Student: The target is an N-acetyltransferase from Rheinheimera: MQVQHQIPQCCFIYQAEGAEARLEYRLFQAQGQPAVDLYHTFVPPEFRGQGIAALLTTAALEWARQQHLQIHASCSYVARQLEVSGKN

The starting binder is an antibody Fv: VH: QVQLQETGGGLVQPGASMKLSCKASGFTDTDHWFYWVRQRPGQGLEWVAWIIFLIGLPDYNDKVKGRATITRDTSSNTAYLQMSSLTSEDTAVYYCARFNQDSAYWGQGTTVTVSS VL: DIVLTQTPLTLPVSPGQRATISCRASQSLTSGGKSYLQWYQQKPGQPPKLLVYWATKLASGVPARFSGSGSGTDFTLTIHPVEPEDFATYFCQQYYSVSATFGGGTKLEIK

Co-folded model of the target and the binder:
Amino acid sequence: MQVQHQIPQCCFIYQAEGAEARLEYRLFQAQGQPAVDLYHTFVPPEFRGQGIAALLTTAALEWARQQHLQIHASCSYVARQLEVSGKN
Amino acid sequence: QVQLQETGGGLVQPGASMKLSCKASGFTDTDHWFYWVRQRPGQGLEWVAWIIFLIGLPDYNDKVKGRATITRDTSSNTAYLQMSSLTSEDTAVYYCARFNQDSAYWGQGTTVTVSS
Amino acid sequence: DIVLTQTPLTLPVSPGQRATISCRASQSLTSGGKSYLQWYQQKPGQPPKLLVYWATKLASGVPARFSGSGSGTDFTLTIHPVEPEDFATYFCQQYYSVSATFGGGTKLEIK
């Protein structure tokens, strides 16, 4: 019922009733600074329209901010979320 | 070949501090976890701390929070565990370990004995 | 933390026979079709040696007499036939979370 951060698998997941949504990331160095690339988001049909992708993205961004990671988004969904929230 | 070497064990007095080192060699990837795992005499394995080597992100077993610090030096490919306020319950063999999805690498261990 | 409970604590067997060791997790270790559980062998004075990863896959160089099975919360390590070099302590470990908790161990003893 809540987002779990599976750090060894480099993902955030949401599980309910036999279905699983996930956001996958990888860590790297960008110009000598620690960085994260949020590269893949999957939401199964059972979770459509429930804001689960946004929930996963919010958790991942909050974690990356707390760890002072430079944030990269090669996943189109996450990239769009960053553009919307950072428009201003 | 992949190797992990622990150093820093030995006899310490209660209330003292220790610093253990784990030097890794033969690895081609810097994006891995280093764990300190200990084994008390005649007992099972217990994780102590881990660090994501690439970014320096640590975490600790609740039993050692507040008195343990895990760090790393990327230039020497070495991870460190410092613990203070040692008690006899900290007497153990301390292993450094690195886990991949299909393999696990362990050092030979370094023994810390806390006695008066 | 995820608790792993191993049974039995001590398992006497004769060489040539089958040994079965159980590990039960306090929560499911299965995500994305993979079970994040490993099995280790440890002999006195030595570090643990990886036998099985992803609950069922044999690590490189491990003899085929070792096999892992199970998913979710219930996992099994089977040794058949038991050889004299197999008398050791066996631990399960979970990688579902970073806490990296271990089972309490099962000592395989000569009967």

Where do they meet?

Tutor: VH covers the target's Ile7 and Pro8 and a largely hydrophobic patch around Leu27, Trp63 and Leu69. VL also reaches Ile7 and Pro8, along with polar Gln4, Gln6, Gln9 and Glu20. Numbering is sequential along each chain, and residues without a VH or VL label are the target's. All structures, and all verdicts on whether binding improves, weakens or holds, are computed rather than measured. Each mutant is built from and compared with the reference, the best design so far.

Student: VH Ile55 lies against Leu27, Pro34 and Leu69, and VL Ser31 hydrogen-bonds to Glu20. What happens with VH isoleucine 55 to tyrosine plus VL serine 31 to tyrosine?

Tutor: The pair is predicted to be damaging. No reliable model of the complex emerges, and neither substitution can be singled out.

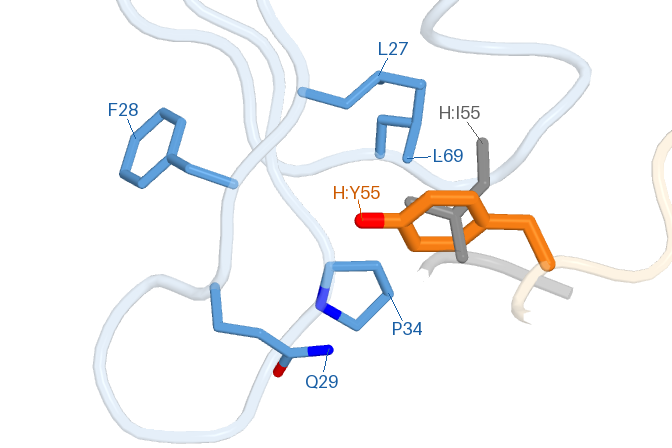
VH isoleucine 55 to tyrosine, with the old side chain gray, the new one orange, and target residues including Leu27, Pro34 and Leu69 blue. Throughout, dashed lines are the polar contacts of just the one model drawn; the discussion ignores those that don't recur across predictions.

Student: And VH isoleucine 55 to tyrosine alone?

Tutor: That too is predicted to be damaging. The binder's placement is uncertain, but a large ring may not fit where isoleucine nestles.

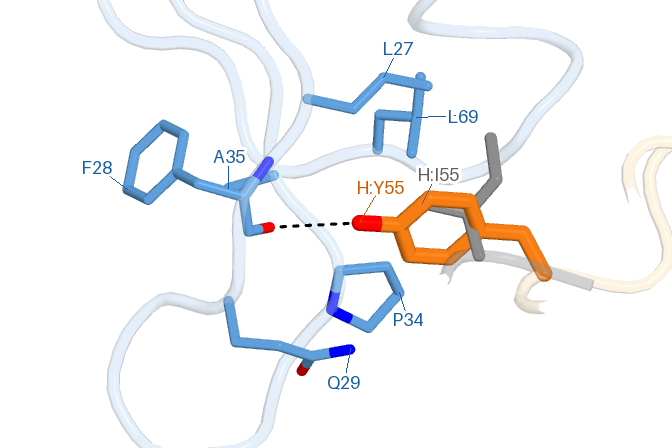
VH isoleucine 55 to tyrosine, near Leu27, Pro34 and Leu69.

Student: VH Leu54 rests on Leu27, Phe28 and Gln29, with a backbone hydrogen bond to Gln29. What about VH leucine 54 to valine with VL serine 31 to phenylalanine?

Tutor: This mutant is predicted to be damaging and yields no dependable structure. Valine's shorter reach or the missing serine hydroxyl could be responsible.

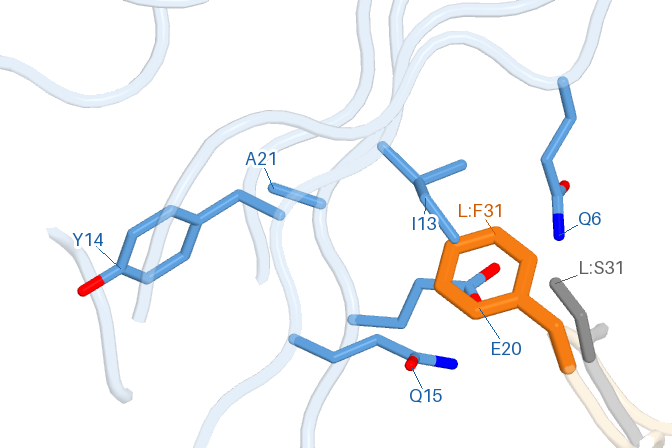
VL serine 31 to phenylalanine, overlaid on the reference pose near Gln6, Gln15 and Glu20.

Student: VL Ser97 only grazes Pro8. Suppose VL serine 97 to threonine accompanies VH isoleucine 55 to glycine?

Tutor: Together they are predicted to be damaging. The contacts are unclear, though glycine would remove the side chain covering Leu27, Pro34 and Leu69.

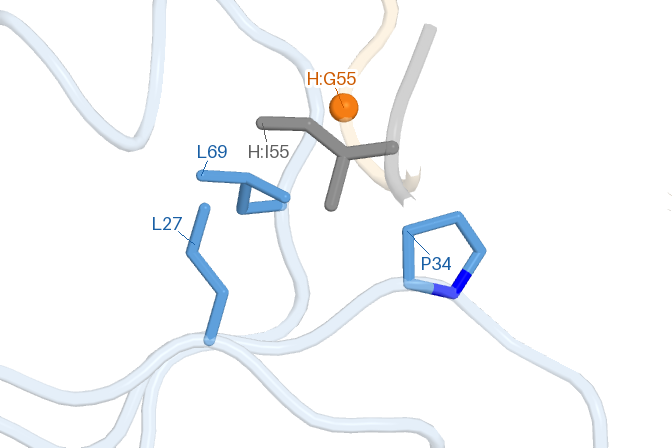
VH isoleucine 55 to glycine, beside Leu27, Pro34 and Leu69.

Student: What does VL serine 97 to glutamate do?

Tutor: It is predicted to be damaging, with no trustworthy pose. Serine's faint contact does not explain why.

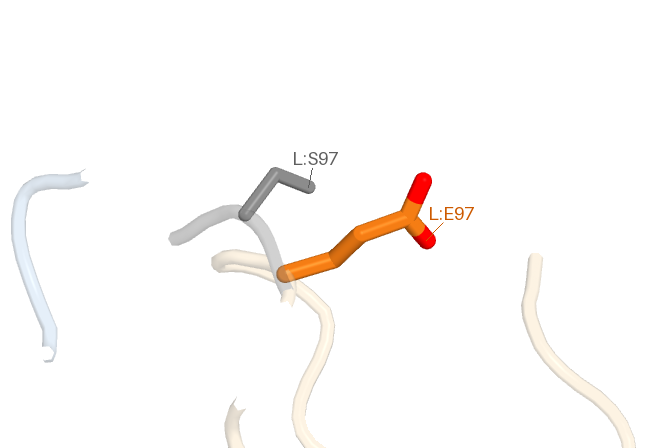
VL serine 97 to glutamate, with no target residue close enough to draw.

Student: VL Tyr95 makes a backbone hydrogen bond with Gln9. How does VL tyrosine 95 to glycine fare?

Tutor: The predicted effect is damaging, and the complex cannot be modelled with confidence. Glycine may make CDR-L3 too flexible.

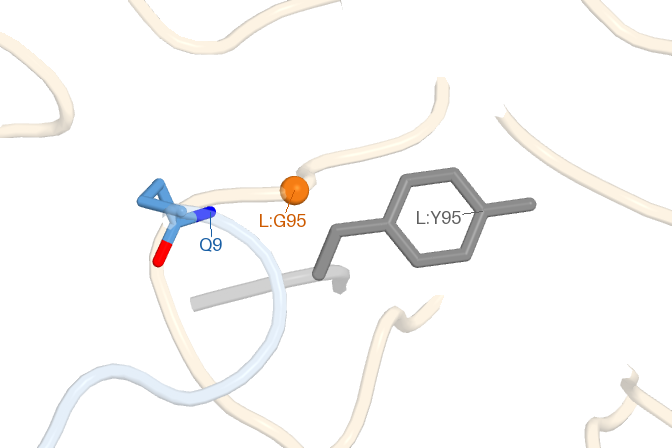
VL tyrosine 95 to glycine, beside Gln9.

Student: VH Asp31 brushes Leu27, and VH Ile52 brushes Ile7 and Leu27. What of VH aspartate 31 to leucine with VH isoleucine 52 to tyrosine?

Tutor: The combination is predicted to be damaging. Without a credible structure, the cause stays open.

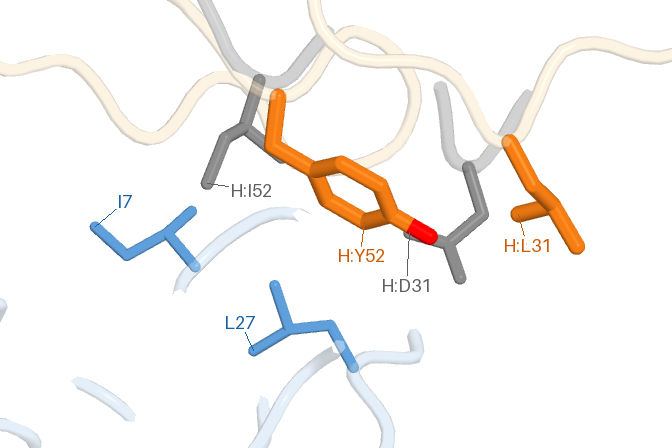
VH isoleucine 52 to tyrosine and VH aspartate 31 to leucine, with Ile7 and Leu27.

Student: VL Val98 sits against Ile7 and Pro8. How about VL valine 98 to threonine with VL serine 31 to phenylalanine?

Tutor: They are predicted to be damaging, and the pose is uncertain. A hydroxyl facing nonpolar residues, or a ring facing Glu20, could each be a mismatch.

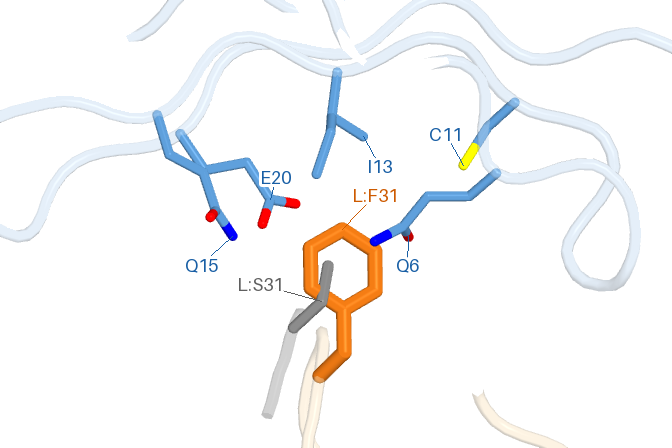
VL serine 31 to phenylalanine, near Gln6, Gln15 and Glu20.

Student: VH Leu57 contacts Trp63 and Gln67, while VL Tyr96 hydrogen-bonds to Gln4 and leans on Gln6. What about VH leucine 57 to phenylalanine with VL tyrosine 96 to leucine?

Tutor: This is predicted to be damaging, so the starting design remains the reference. No placement is reliable, but losing the hydroxyl that can bond to Gln4 may contribute.

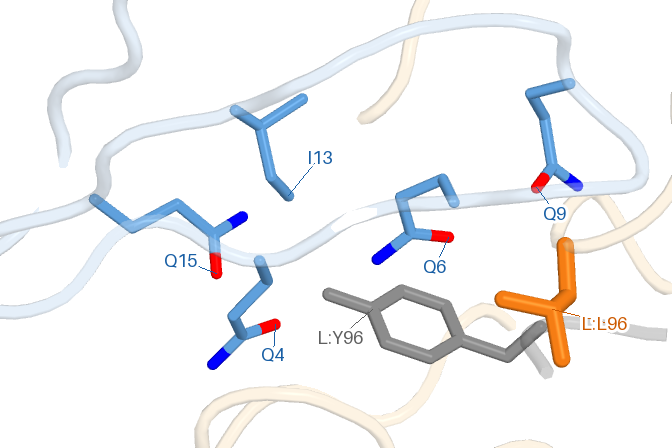
VL tyrosine 96 to leucine, among Gln4, Gln6 and Gln9.

Student: Back beside Leu27 and Gln9, what about VH aspartate 31 to asparagine with VL tyrosine 95 to methionine?

Tutor: This mutant is predicted to be advantageous and becomes the reference. VH Asn31 settles against Leu27, and VL Met95 keeps the backbone bond to Gln9. VL Ser31 gains a hydrogen bond to Arg22, while VH Ile55 leaves Leu69. A neutral amide may suit Leu27 better than a charge, though either substitution could account for the gain.

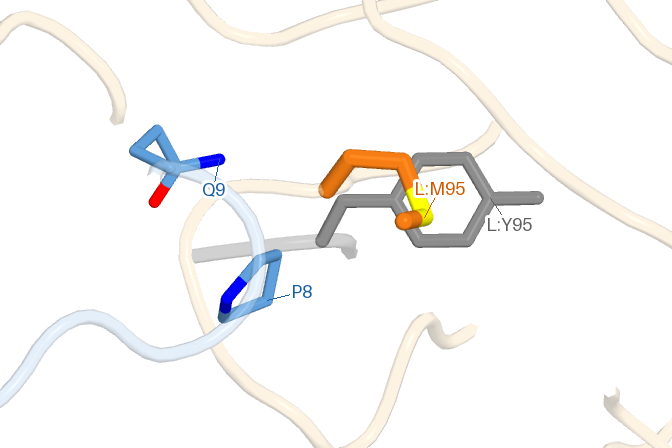
VL tyrosine 95 to methionine, beside Pro8 and Gln9.

Student: VH Trp33 touches Ile7 and Pro8 in the starting design but has no consistent contact in this reference. What does VH tryptophan 33 to leucine do?

Tutor: It is predicted to be strongly advantageous and is carried forward. VH Leu33 packs against Ile7 and Pro8, and VH Ile55 regains Leu69. The smaller hydrophobic side chain probably fits where the rigid indole cannot settle.

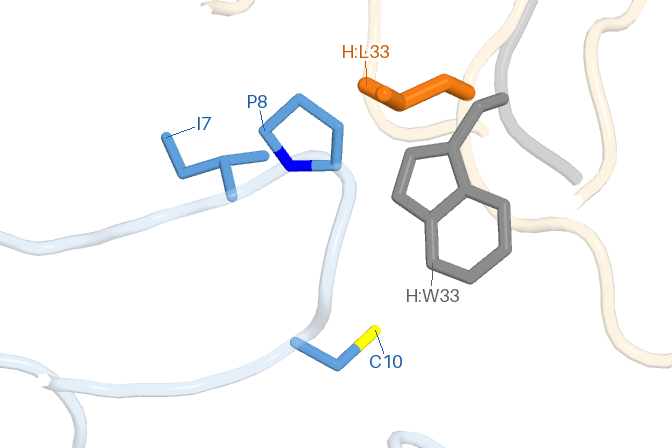
VH tryptophan 33 to leucine, with Ile7, Pro8 and Cys10.

Student: VH Leu54 still covers Leu27, Phe28 and Gln29, and VL Gly32 has a backbone hydrogen bond to Glu20. And VH leucine 54 to phenylalanine with VL glycine 32 to glutamine?

Tutor: The pair is predicted to be damaging. VL Gln32 packs against and hydrogen-bonds to Arg22, and VL Tyr96 gains a bond to Gln15, but VH Phe54 merely skims Leu27, Gln29 and Pro34. Lost packing may outweigh the polar gains.

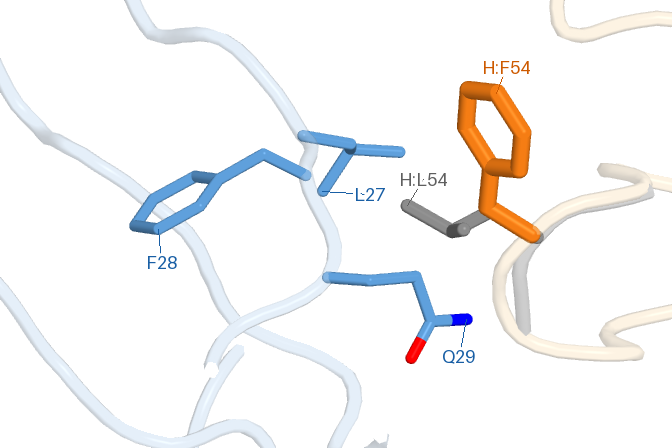
VH leucine 54 to phenylalanine, beside Leu27, Phe28 and Gln29.

Student: VL Tyr36 rests on Gln9, and VL Tyr96 on Gln6, with a backbone bond to Gln9. What about VL tyrosine 36 to serine plus VL tyrosine 96 to serine?

Tutor: Removing both rings is predicted to be damaging. The serines hardly reach those glutamines, VH Ile55 loses Leu69, and VH Gln101 loses a hydrogen bond to the Pro8 backbone. Serine is probably too short at one or both positions.

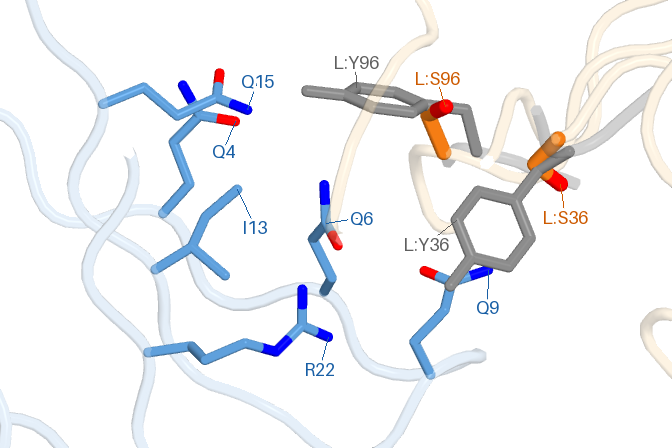
VL tyrosine 96 to serine and VL tyrosine 36 to serine, near Gln4, Gln6 and Gln9.

Student: VH Leu57 now lies against Gln67, and VL Val98 against Ile7 and Pro8. How does VH leucine 57 to glutamine with VL valine 98 to alanine fare?

Tutor: It is predicted to be advantageous, and both substitutions enter the reference. VH Gln57 keeps Gln67 and hydrogen-bonds to Trp63, while VL Ala98 retains both partners. New hydrogen bonds join VL Thr30 to Gln15, VL Ser31 to Gln6 and VL Tyr96 to Gln4, although VH Ile55 loses contact with Trp63. The amide's bond may help, or alanine may let VL sit closer.

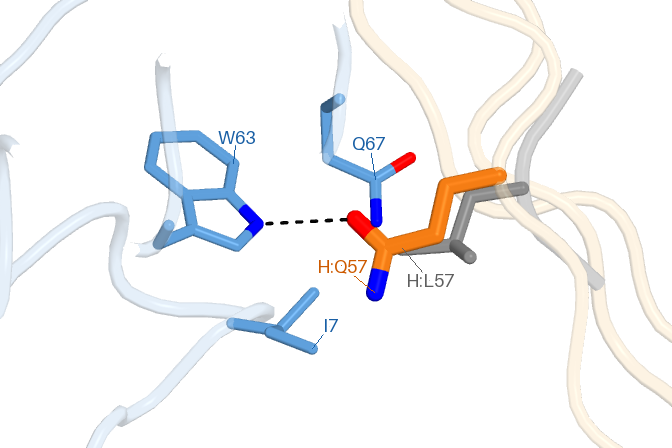
VH leucine 57 to glutamine, with Ile7, Trp63 and Gln67.

Student: VH Leu33 covers Ile7 and Pro8, and VH Ile52 meets Ile7. What of VH leucine 33 to isoleucine with VH isoleucine 52 to tyrosine?

Tutor: That mutant is predicted to be damaging. VH Tyr52 contacts Ile7 and Leu27 and hydrogen-bonds to Tyr25, but VH Ile33 holds only Ile7. Losing Pro8 or accommodating the ring may be the cost.

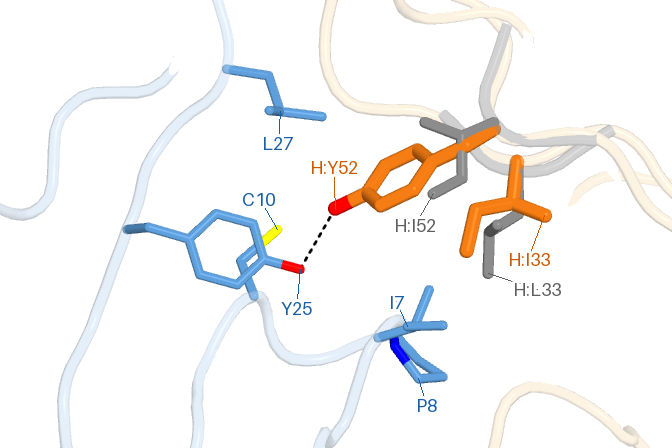
VH isoleucine 52 to tyrosine and VH leucine 33 to isoleucine, near Ile7, Pro8, Tyr25 and Leu27.

Student: VL Thr30 has a backbone hydrogen bond to Gln15. And VL threonine 30 to leucine?

Tutor: It is predicted to be tolerated, leaving binding about level, and is not kept. The bond persists, presumably because it needs no particular side chain.

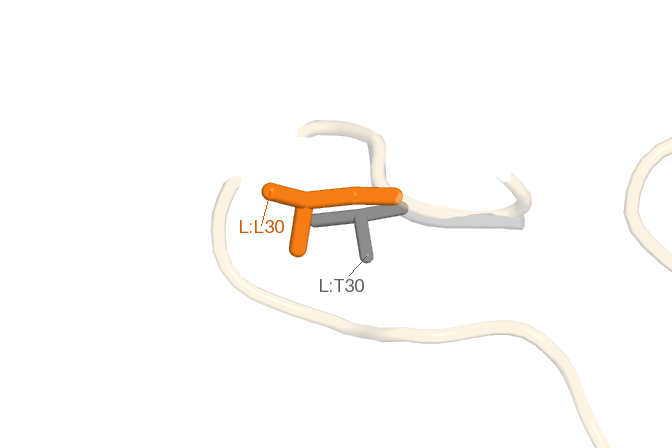
VL threonine 30 to leucine, with no target residue near enough to show.

Student: VL Gly32 bonds to Glu20, and VL Ala98 touches Ile7 and Pro8. What about VL glycine 32 to histidine with VL alanine 98 to isoleucine?

Tutor: Together they are predicted to be damaging. Those contacts survive and VL His32 leans on Arg22, but VH Leu33 loses Ile7 and VL Ser31 loses its bond to Arg22. The added bulk may displace neighbours.

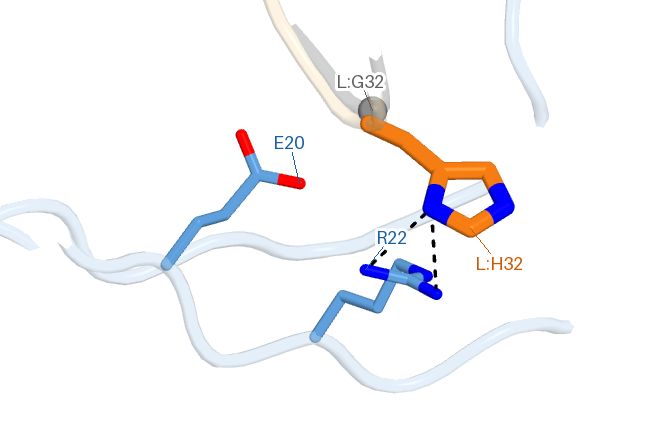
VL glycine 32 to histidine, beside Glu20 and Arg22.

Student: VH Gln101 hydrogen-bonds to the Pro8 backbone, and VL Tyr36 rests on Gln9. What happens with VH glutamine 101 to glutamate plus VL tyrosine 36 to leucine?

Tutor: The pair is predicted to be tolerated, with no net change, so the reference stands. VH Glu101 has no stable contact, while VL Leu36 still meets Gln9. VL Tyr96 loses its Gln6 packing and its backbone bond to Gln9, but VL Met95 gains such a bond, which may compensate.

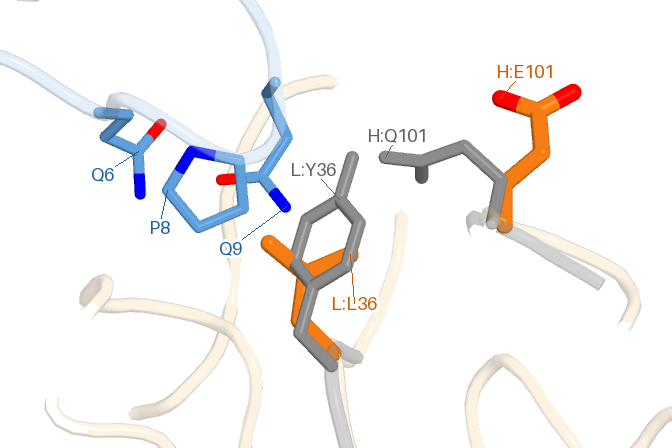
VL tyrosine 36 to leucine and VH glutamine 101 to glutamate, with Gln6, Pro8 and Gln9.

Student: Which design is best overall?

Tutor: The one carrying VH Asn31, VH Leu33, VH Gln57, VL Met95 and VL Ala98. Relative to the start, this set is predicted to be strongly advantageous, and its interface is confidently modelled: VH: QVQLQETGGGLVQPGASMKLSCKASGFTDTNHLFYWVRQRPGQGLEWVAWIIFLIGQPDYNDKVKGRATITRDTSSNTAYLQMSSLTSEDTAVYYCARFNQDSAYWGQGTTVTVSS VL: DIVLTQTPLTLPVSPGQRATISCRASQSLTSGGKSYLQWYQQKPGQPPKLLVYWATKLASGVPARFSGSGSGTDFTLTIHPVEPEDFATYFCQQMYSASATFGGGTKLEIK

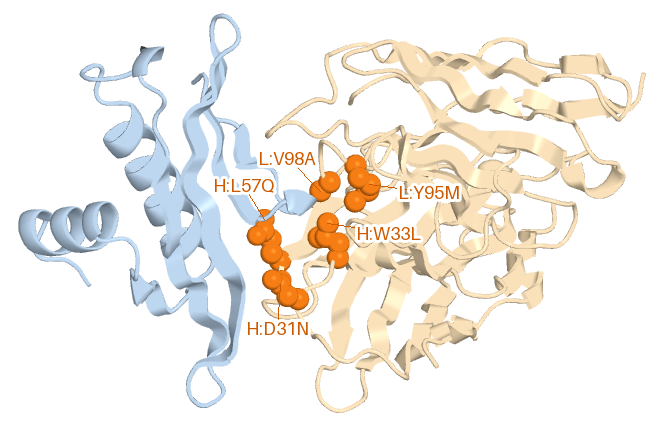
The final complex, with the target pale blue, the binder pale orange, and side chains that differ from the start as orange spheres.

Student: So what does this target want from a binder?

Tutor: The predictions favor close hydrophobic packing around Ile7 and Pro8. Leucine at VH 33 is the clearest gain, working alongside VH Trp50, VH Ile52, VL Met95 and small VL Ala98. They favor aliphatic VH Leu54 and VH Ile55 on the Leu27 patch, flanked by neutral amides at VH 31 and VH 57, though each amide is judged only within a pair. On the polar face, they favor VL Ser31 bonding to Gln6, Glu20 and Arg22, glycine at VL 32, and VL Tyr96 among the glutamines. VL 30 is more permissive.

They disfavor tyrosine at VH 55, glycine at VL 95 and glutamate at VL 97. Less certainly, because the evidence comes from paired substitutions, they disfavor rings at VL 31 or VH 52, bulk at VL 32, and replacing VH Leu54 or VL Tyr96.